# Substitutions in a nanobody modelled against dCTP deaminase

The target is deoxycytidine triphosphate deaminase from Ferroplasmaceae.

Target sequence: MLNDREIEYNVAAGRIISENYSRDSLTPNGYDIRIGDHELDIIKTNSLFFISSLEKFNMPDNIVASLHIKSKYARRGVFASFGFVDAGFIGNLTMAFYNFGEEFRIKRGMKFVQIVFYEIKTPEKNYPGRSGNYQNSEGINVKSPED

Starting nanobody, numbered sequentially along its chain: QVQLQESGGGLVQAGGSLRLSCAASGSISSNDIFGWYRQAPGKEREFVAGIVGPRVTNYADSVKGRFTISRDNAKNTVYLQMNSLKPEDTAVYYCAVAHFDFAGLINFREENMDYWGQGTQVTVSS

The predicted pose of the binder on its target:
């Protein structure tokens, strides 16, 4: 698990977060992703809603990440089942959530999801080497662990 | 069942513009994920742009700033506005849709798309 210094070292080298990094989002063991694009300003009870990250990611071959809804929203009944952000992923994250709780308001720039980074040994076959030609895409390009 | 029909392809000079349309029929939800993909001769199919709902969009780096994806839920139609076209944009363009009933990371990998259109040819002359 990368600490705050290790996250900043990687970002300074153009790794993990390549655009729209905010030092204010840095925590001792992670980074608070901010809302970029969102469909709705008011999130109703019992509704599915979508956001993208403000940050663009550039995951090296030896770092993966996990996503965690910030406790402020999770304890209110906001839910998601995230897979990993795979090594080699490039782009902004597109995320879907379900609100089981009371309605609330969101806006661009709100800290909503914590990302936590883990160093791994470089895999033999990374995502660009297996999946063809969507390298450098903006958005979700997450390698599935299904194989 | 869902059927997708692309239109708006054709021949255009470099620097020109085209607007592709993808008309969807059948069981379509506002939560369904739409994507545009393209395949040039001798190359693998690649992601171009994706949309979830009317406002959450994603673009390949090669088209960002030039292409705009949009969706008209009343018409069940997804559009790709292609500006400042280059010869390397020459390809067959495919529309695809996936049903999305679960909260999580949204994945525009082509193997996760449920239905595909037949494609429309875009040719950009130099």
């Amino acid at each position: 698990m990368l600490n705050d210094r290790e996250i900043e070292y990687n970002v300074a080298a153009g790794r993990i977060i390549s655009e729209n990094y905010s030092r204010d989002s840095l925590t001792p063991n992670g980074y608070d992703i901010r809302i970029g694009d969102h469909e709705l300003d008011i999130i109703k009870t019992n509704s599915l809603f979508f956001i993208s990250s403000l940050e663009k990611f550039n995951m090296p071959d030896n770092i993966v990440a996990s996503l965690h809804i910030k406790s402020k929203y999770a304890r209110r009944g906001v839910f998601a089942s995230f897979g990993f952000v795979d090594a080699g992923f490039i782009g902004n994250l597109t995320m879907a959530f379900y609100n089981f709780g009371e309605e609330f308001r969101i806006k661009r720039g709100m800290k909503f999801v914590q990302i936590v980074f883990y160093e791994i040994k470089t895999p033999e076959k990374n995502y660009p080497g297996r999946s063809g030609n969507y390298q450098n895409s903006e958005g979700i390009n997450v390698k599935s662990p299904e194989d | 069942q869902v059927q997708l029909q692309e239109s708006g392809g054709g021949l255009v000079q470099a620097g020109g513009s085209l607007r592709l349309s993808c008309a969807a029929s059948g069981s379509i939800s506002s939560n369904d994920i739409f994507g545009w993909y393209r395949q040039a001769p001798g190359k693998e199919r690649e992601f171009v742009a994706g949309i979830v709902g009317p406002r959450v969009t994603n673009y390949a780096d090669s088209v960002k700033g030039r292409f705009t994806i949009s969706r008209d839920n009343a018409k069940n139609t997804v559009y790709l506005q292609m500006n400042s076209l280059k010869p390397e944009d020459t390809a067959v363009y495919y529309c695809a849709v996936a049903h999305f009933d679960f909260a999580g990371l949204i994945n525009f990998r082509e193997e996760n798309m449920d239905y595909w259109g037949q494609g429309t040819q875009v040719t950009v002359s130099s």

All structures and binding effects described here are computed predictions, not laboratory measurements.

## V to Y at position 52, Y to F at 59, A to R at 103, I to D at 106

The starting nanobody is the first baseline. Its V52 rests on target F50, while its Y59 has no steady contact. In the binder's CDR3 loop, A103 lies against target A80 and F97 and forms a backbone hydrogen bond with S81. Binder I106 covers target F50 and A96 and pairs its backbone with T94.

With all four substituted, predicted affinity decreases sharply. The variant has no reliable pose, so its contacts cannot be read. Placing charged arginine and aspartate against nonpolar surfaces is a plausible cause, but no substitution is isolated.

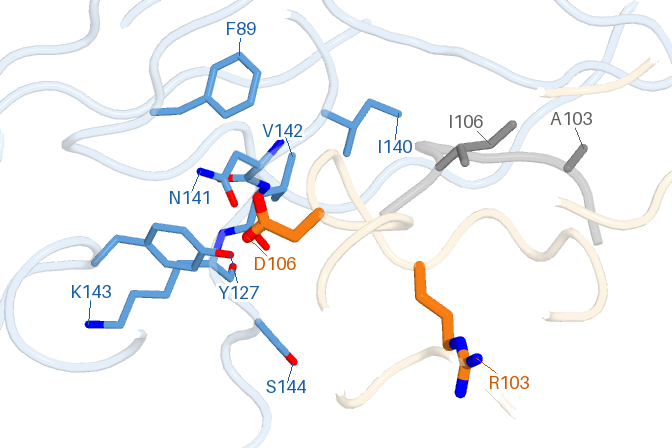
A to R at position 103 and I to D at 106, overlaid on the baseline pose near target F89, Y127 and K143, with old side chains gray, new ones orange and target residues blue. Only one of the repeated predictions is pictured each time, with dashes for its possible hydrogen bonds; the text goes by what most predictions agree on, which may be fewer bonds.

## F to I at position 100, A to Y at 103, I to D at 106, R to Y at 109

This variant again replaces binder A103 and I106. It also changes F100, which sits on target F50 and A96, and R109, which leans on target Y127 and Y134.

The decrease in predicted affinity is large, and no dependable binding mode emerges. Binder F100 and I106 share one hydrophobic patch, so shrinking the first and charging the second may weaken it from both sides.

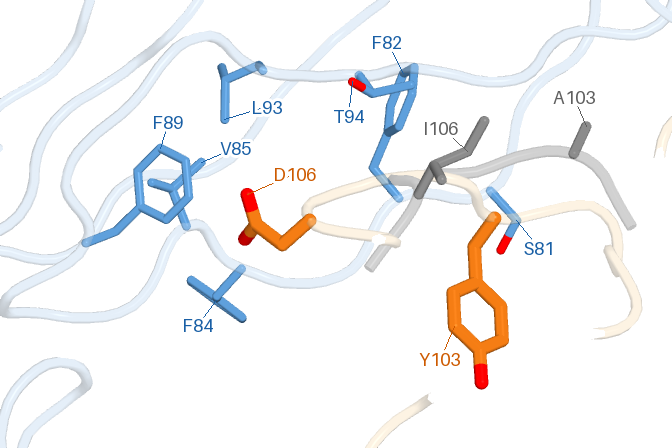
A to Y at position 103 and I to D at 106, with target S81, F82, L93 and T94.

## T to D at position 57, A to I at 103, G to I at 104, F to W at 108

Binder T57 only grazes target D37, and binder F108 has no lasting partner. The nanobody's A103 and G104 form backbone hydrogen bonds with target S81 and A96, respectively.

Predicted affinity decreases steeply, and the variant cannot be placed with confidence. Adjacent isoleucines, which branch close to the main chain, might distort that backbone pairing, though the other substitutions could contribute.

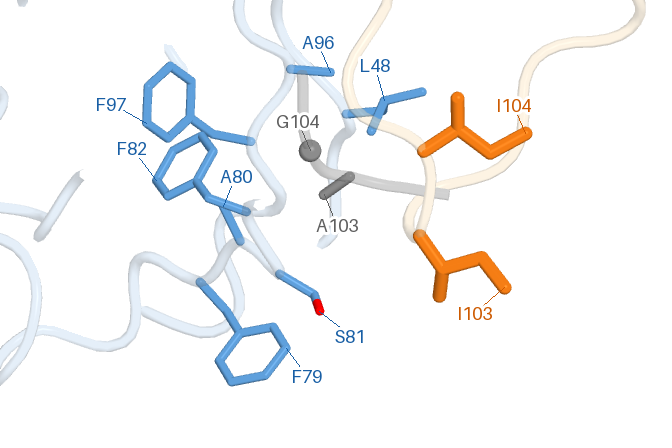
A to I at position 103 and G to I at 104, overlaid on the baseline pose beside target S81, A96 and F97.

## F to W at position 108

Here binder F108, with no steady target contact, becomes tryptophan on its own.

Predicted affinity is essentially unchanged, and the baseline stays. W108 brushes target T94. The pose shifts, removing the bond from binder A103 to target S81 and the contact of binder I106 with target A96. The larger ring seems to find little useful surface.

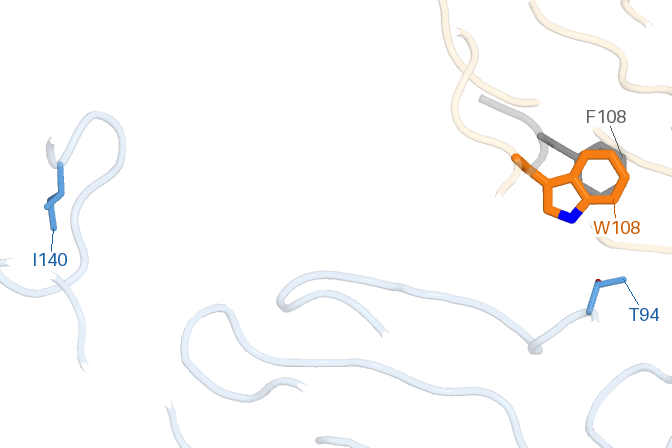
F to W at position 108, with target T94 and I140.

## G to D at position 104

Aspartate replaces binder G104, whose backbone pairs with that of target A96.

This substitution decreases predicted affinity and leaves the pose uncertain. A carboxylate is costly to pull out of water, and the largely nonpolar surroundings probably offer little compensation.

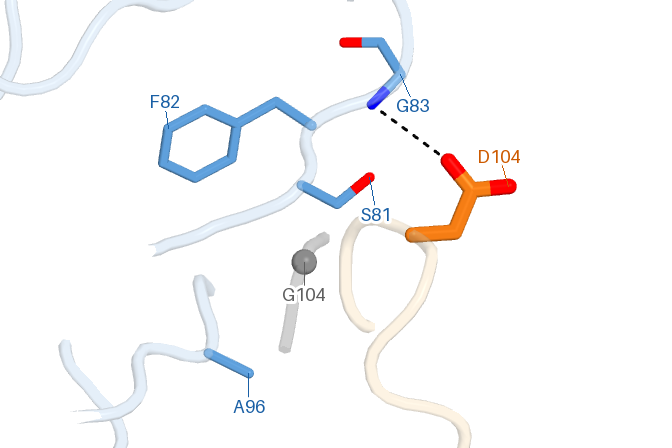
G to D at position 104, with target S81, F82, G83 and A96.

## N to I at position 31

In the binder's CDR1, N31 lies against target L48 and F50. Isoleucine exchanges its polar amide for a branched hydrocarbon.

A large decrease in predicted affinity follows, with no trustworthy pose. The contacts do not explain this, since hydrophobic neighbors would ordinarily suit isoleucine. Perhaps the loop needs a compact polar residue to hold its shape.

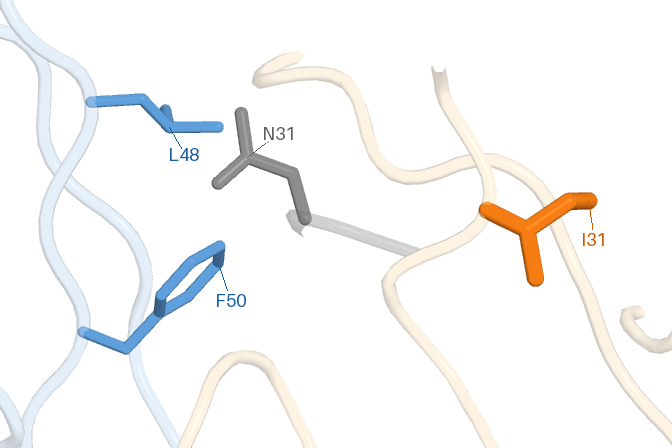
N to I at position 31, overlaid on the baseline pose beside target L48 and F50.

## G to A at position 53, P to K at 54, F to Y at 100, L to P at 105

Binder G53 skims target E39, and binder P54 rests against it. In CDR3, F100 covers target F50 and A96, while L105 nestles among target L67, F82 and L93.

Together these substitutions greatly decrease predicted affinity. No convincing complex results. Proline at 105 is one suspect, because it shortens a hydrophobic side chain and constrains the main chain between two residues that hydrogen-bond to the target.

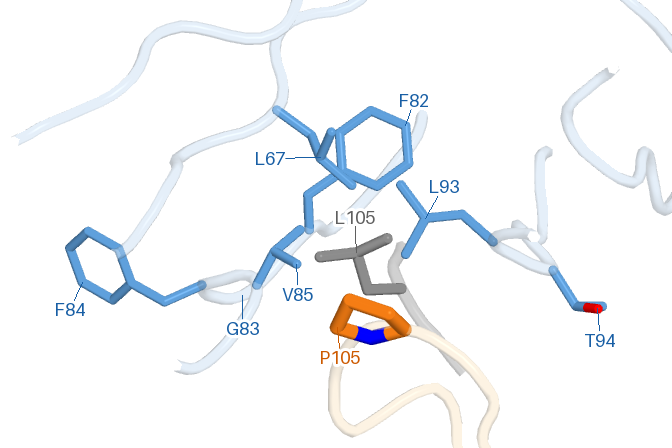
L to P at position 105, with target L67, F82, V85 and L93.

## T to R at position 57

Binder T57, in marginal contact with target D37, becomes a positively charged arginine.

Predicted affinity holds about level, so threonine stays. The pose moves, but R57 still only grazes target D37. Nearby opposite charges do not guarantee a salt bridge, and the geometry here may not suit one.

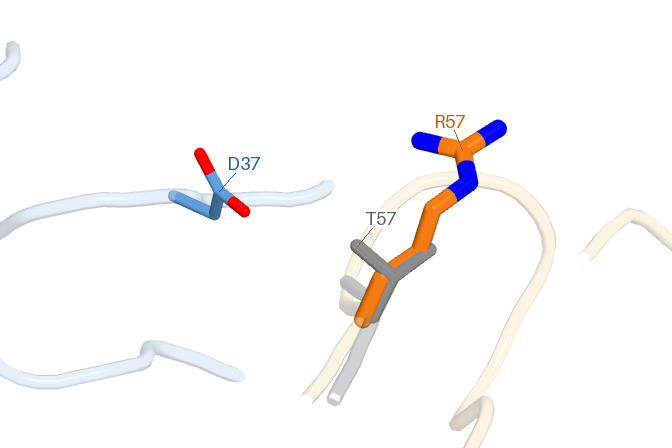
T to R at position 57, with target D37.

## V to T at position 56

Binder V56 sits against target H38 and F50. Threonine keeps its shape but trades a methyl group for a hydroxyl.

Predicted affinity decreases. In a shifted pose, T56 hydrogen-bonds to target E39 through both backbone and side chain, and binder R109 gains a salt bridge to target D86. These polar gains apparently fail to repay the packing lost with valine.

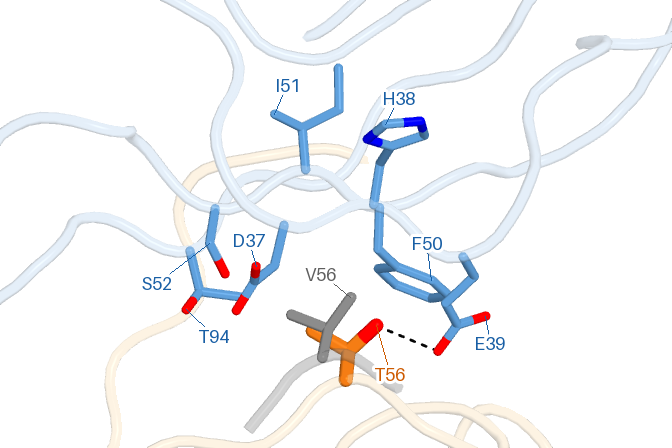
V to T at position 56, with target H38, E39 and F50.

## N to F at position 31, G to L at 53, Y to N at 59, L to A at 105

Binder N31 touches target L48 and F50, and binder L105 meets target L67, F82 and L93. In CDR2, G53 just reaches target E39, while Y59 has no consistent contact.

The combination brings a steep decrease in predicted affinity and no well-defined pose. Alanine at 105 could leave a hydrophobic gap, and added bulk at 31 or 53 could disturb the loops, but these effects cannot be separated.

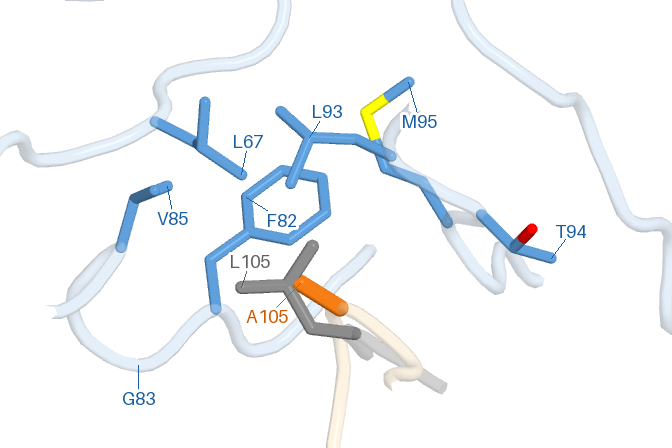
L to A at position 105, with target L67, F82, V85 and L93.

## P to E at position 54

Binder P54, resting on target E39, becomes a glutamate itself.

Predicted affinity increases, and this variant becomes the baseline. The pose shifts, and both binder E54 and R55 make backbone hydrogen bonds to target E39. Binder V56 adds contact with target D37, and binder R109 forms a salt bridge with target D86. Proline lacks a backbone NH, so replacing it supplies a donor and loosens the loop. That probably outweighs the repulsion between the neighboring glutamates.

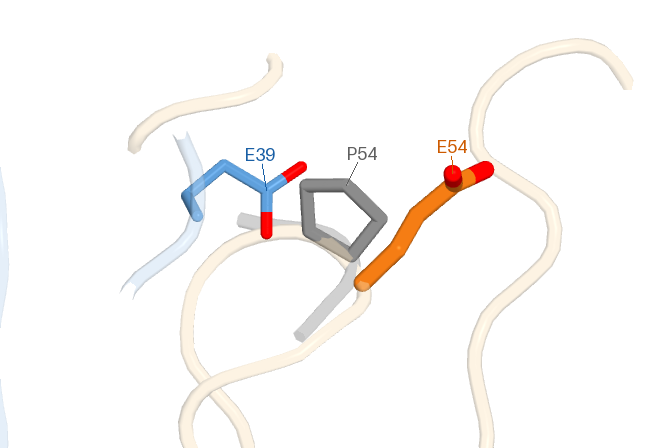
P to E at position 54, with target E39.

## N to E at position 58, F to L at 100, A to I at 103, L to D at 105

In the baseline carrying E54, binder N58 hydrogen-bonds to target T94. Along CDR3, F100 contacts target F50 and A96, A103 meets target A80 and F97, and L105 lies on target L93.

Predicted affinity decreases by a wide margin, and the pose is unresolved. Burying aspartate in leucine's place is likely costly, although losing the ring at 100 or the amide at 58 may also matter.

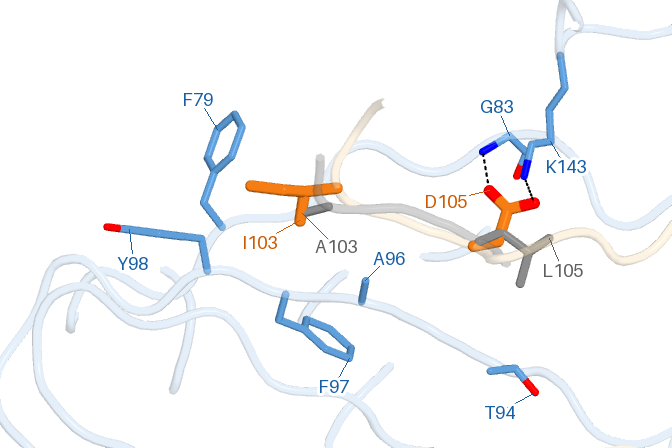
A to I at position 103 and L to D at 105, with target T94, A96, F97 and Y98.

## R to G at position 109

Binder R109 forms a salt bridge with target D86 and leans on Y127. Glycine removes the side chain entirely.

The result is an increase in predicted affinity, and G109 joins E54 in the baseline. G109 only brushes target Y134, but the pose shifts and binder G104 gains a backbone bond to target S81. Binder A103 loses its packing with target A80 and F97, as does binder I106 with target A96. Glycine's flexibility may let CDR3 align its backbone better, repaying the lost side-chain contacts.

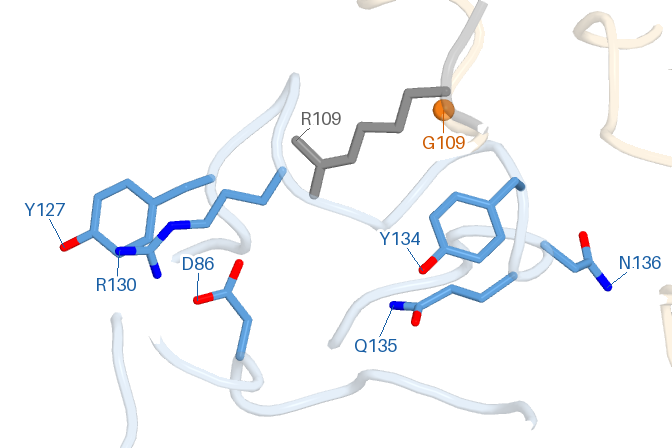
R to G at position 109, with target D86, Y127 and Y134.

## V to L at position 56

Binder V56 now fits against target D37, H38, F50 and I51. Leucine adds one carbon and branches farther from the backbone.

Predicted affinity decreases sharply, so the baseline keeps valine. L56 retains those neighbors except I51 and adds a backbone bond to target E39, while binder A103 regains target A80 and F97. Hydrogen bonds disappear between binder T57 and target D37, and between binder N58 and the target's N92 backbone. Leucine may displace CDR2 in this background, but the contacts do not clearly explain so large an effect.

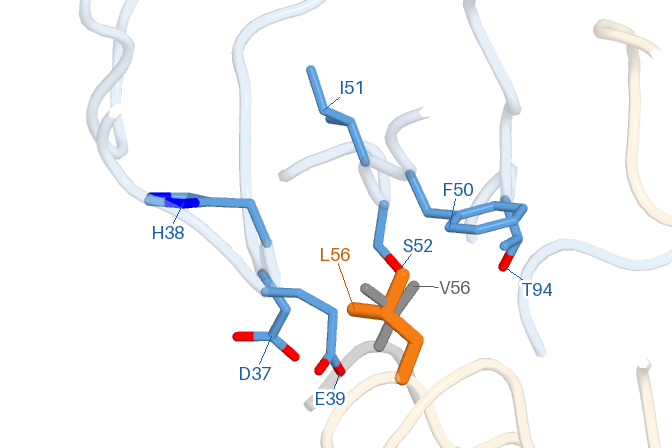
V to L at position 56, with target D37, H38, E39, F50 and I51.

## N to S at position 31, R to Y at 55, G to F at 104, F to Y at 108

Binder N31 touches target L48 and F50, and binder R55 lies along target E39, bonding to it through the backbone. In CDR3, G104 pairs with the backbones of target S81 and A96, and F108 now rests on target T94 and Y134.

There is little change in predicted affinity, and the baseline stands. F104 keeps the bond to target A96 and spreads across F79, A80, S81, F82, A96 and F97. Binder S31 and Y108 make only glancing contacts, and Y55 has no steady one. In the shifted pose, binder E54 and T57 lose backbone bonds to the target. There is evidently room for a ring at 104, and its packing may offset the losses elsewhere.

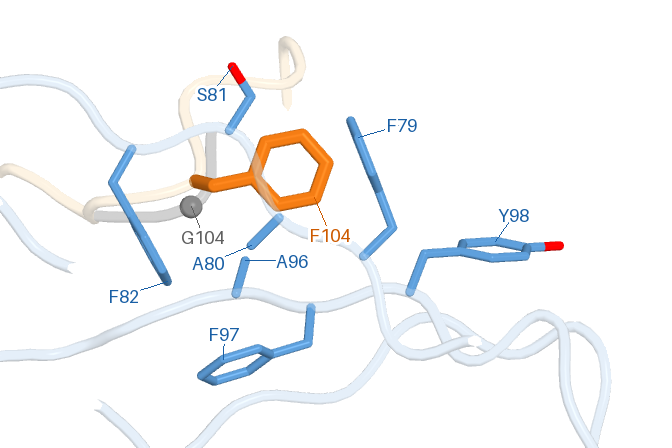
G to F at position 104, with target F79, S81, F82, A96 and F97.

## V to L at position 56, F to W at 102, A to S at 103, N to L at 107

Binder V56 contacts target D37, H38, F50 and I51, and binder F102 rests on target Y98. Also in CDR3, A103 grazes target S81 and A96, and N107 skims target S131 and Y134.

Predicted affinity increases, and all four substitutions enter the baseline. L56, W102 and S103 keep their predecessors' partners, while L107 finds a new hydrophobic one in target F89. That contact may help, as might the larger ring at 102, but neither is tested alone.

Binder T57 and N58 lose the same hydrogen bonds as with L56 alone, so those losses cannot by themselves explain the earlier decrease. This time L56 keeps target I51, suggesting that its fit depends on the rest of the binder.

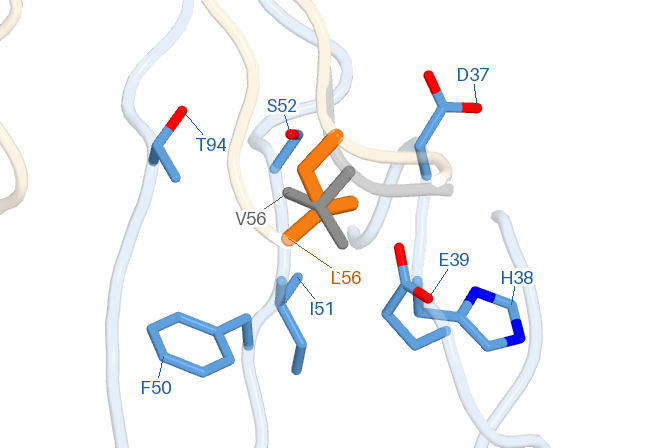
V to L at position 56 in the combined variant, with target D37, H38, F50 and I51.

## The final design

The best design is this last variant, with predicted affinity far above the start and a confidently modelled interface. It carries E54, L56, W102, S103, L107 and G109.

Final sequence: QVQLQESGGGLVQAGGSLRLSCAASGSISSNDIFGWYRQAPGKEREFVAGIVGERLTNYADSVKGRFTISRDNAKNTVYLQMNSLKPEDTAVYYCAVAHFDWSGLILFGEENMDYWGQGTQVTVSS

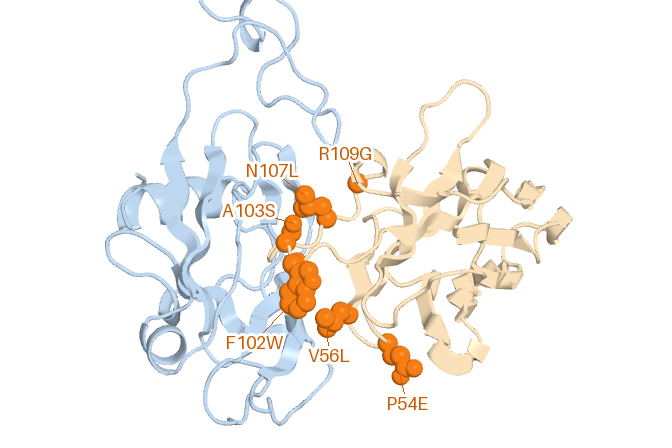
The final complex, with the target pale blue, the binder pale orange and side chains that differ from the start as orange spheres.

## What this target wants from a binder

The predictions favor a CDR3 that combines backbone pairing with hydrophobic side chains. Binder G104 bonds to target S81 and A96, and binder I106 to target T94. Around them, aromatics suit position 100, against target L48, F50 and A96, and position 102, against target Y98. Aliphatic side chains suit 105, against target V85 and L93, 106, against target F50, and 107, against target F89. Most of these preferences rest on contacts and combined substitutions, whereas the advantage of glycine over arginine at 109 is isolated.

In CDR2, the predictions favor a backbone at 54 and 55 that can bond to target E39, and nonpolar residues at 52 and 56 against target F50. Leucine at 56 is favored only in combination. Binder N58 adds a hydrogen bond to target T94, and framework D61 a salt bridge to target K56.

The predictions disfavor isoleucine at binder position 31, proline at 54, threonine at 56 and aspartate at 104. Less directly, they argue against charging 105 or 106 and against alanine or proline at 105, where the target presents a largely nonpolar surface.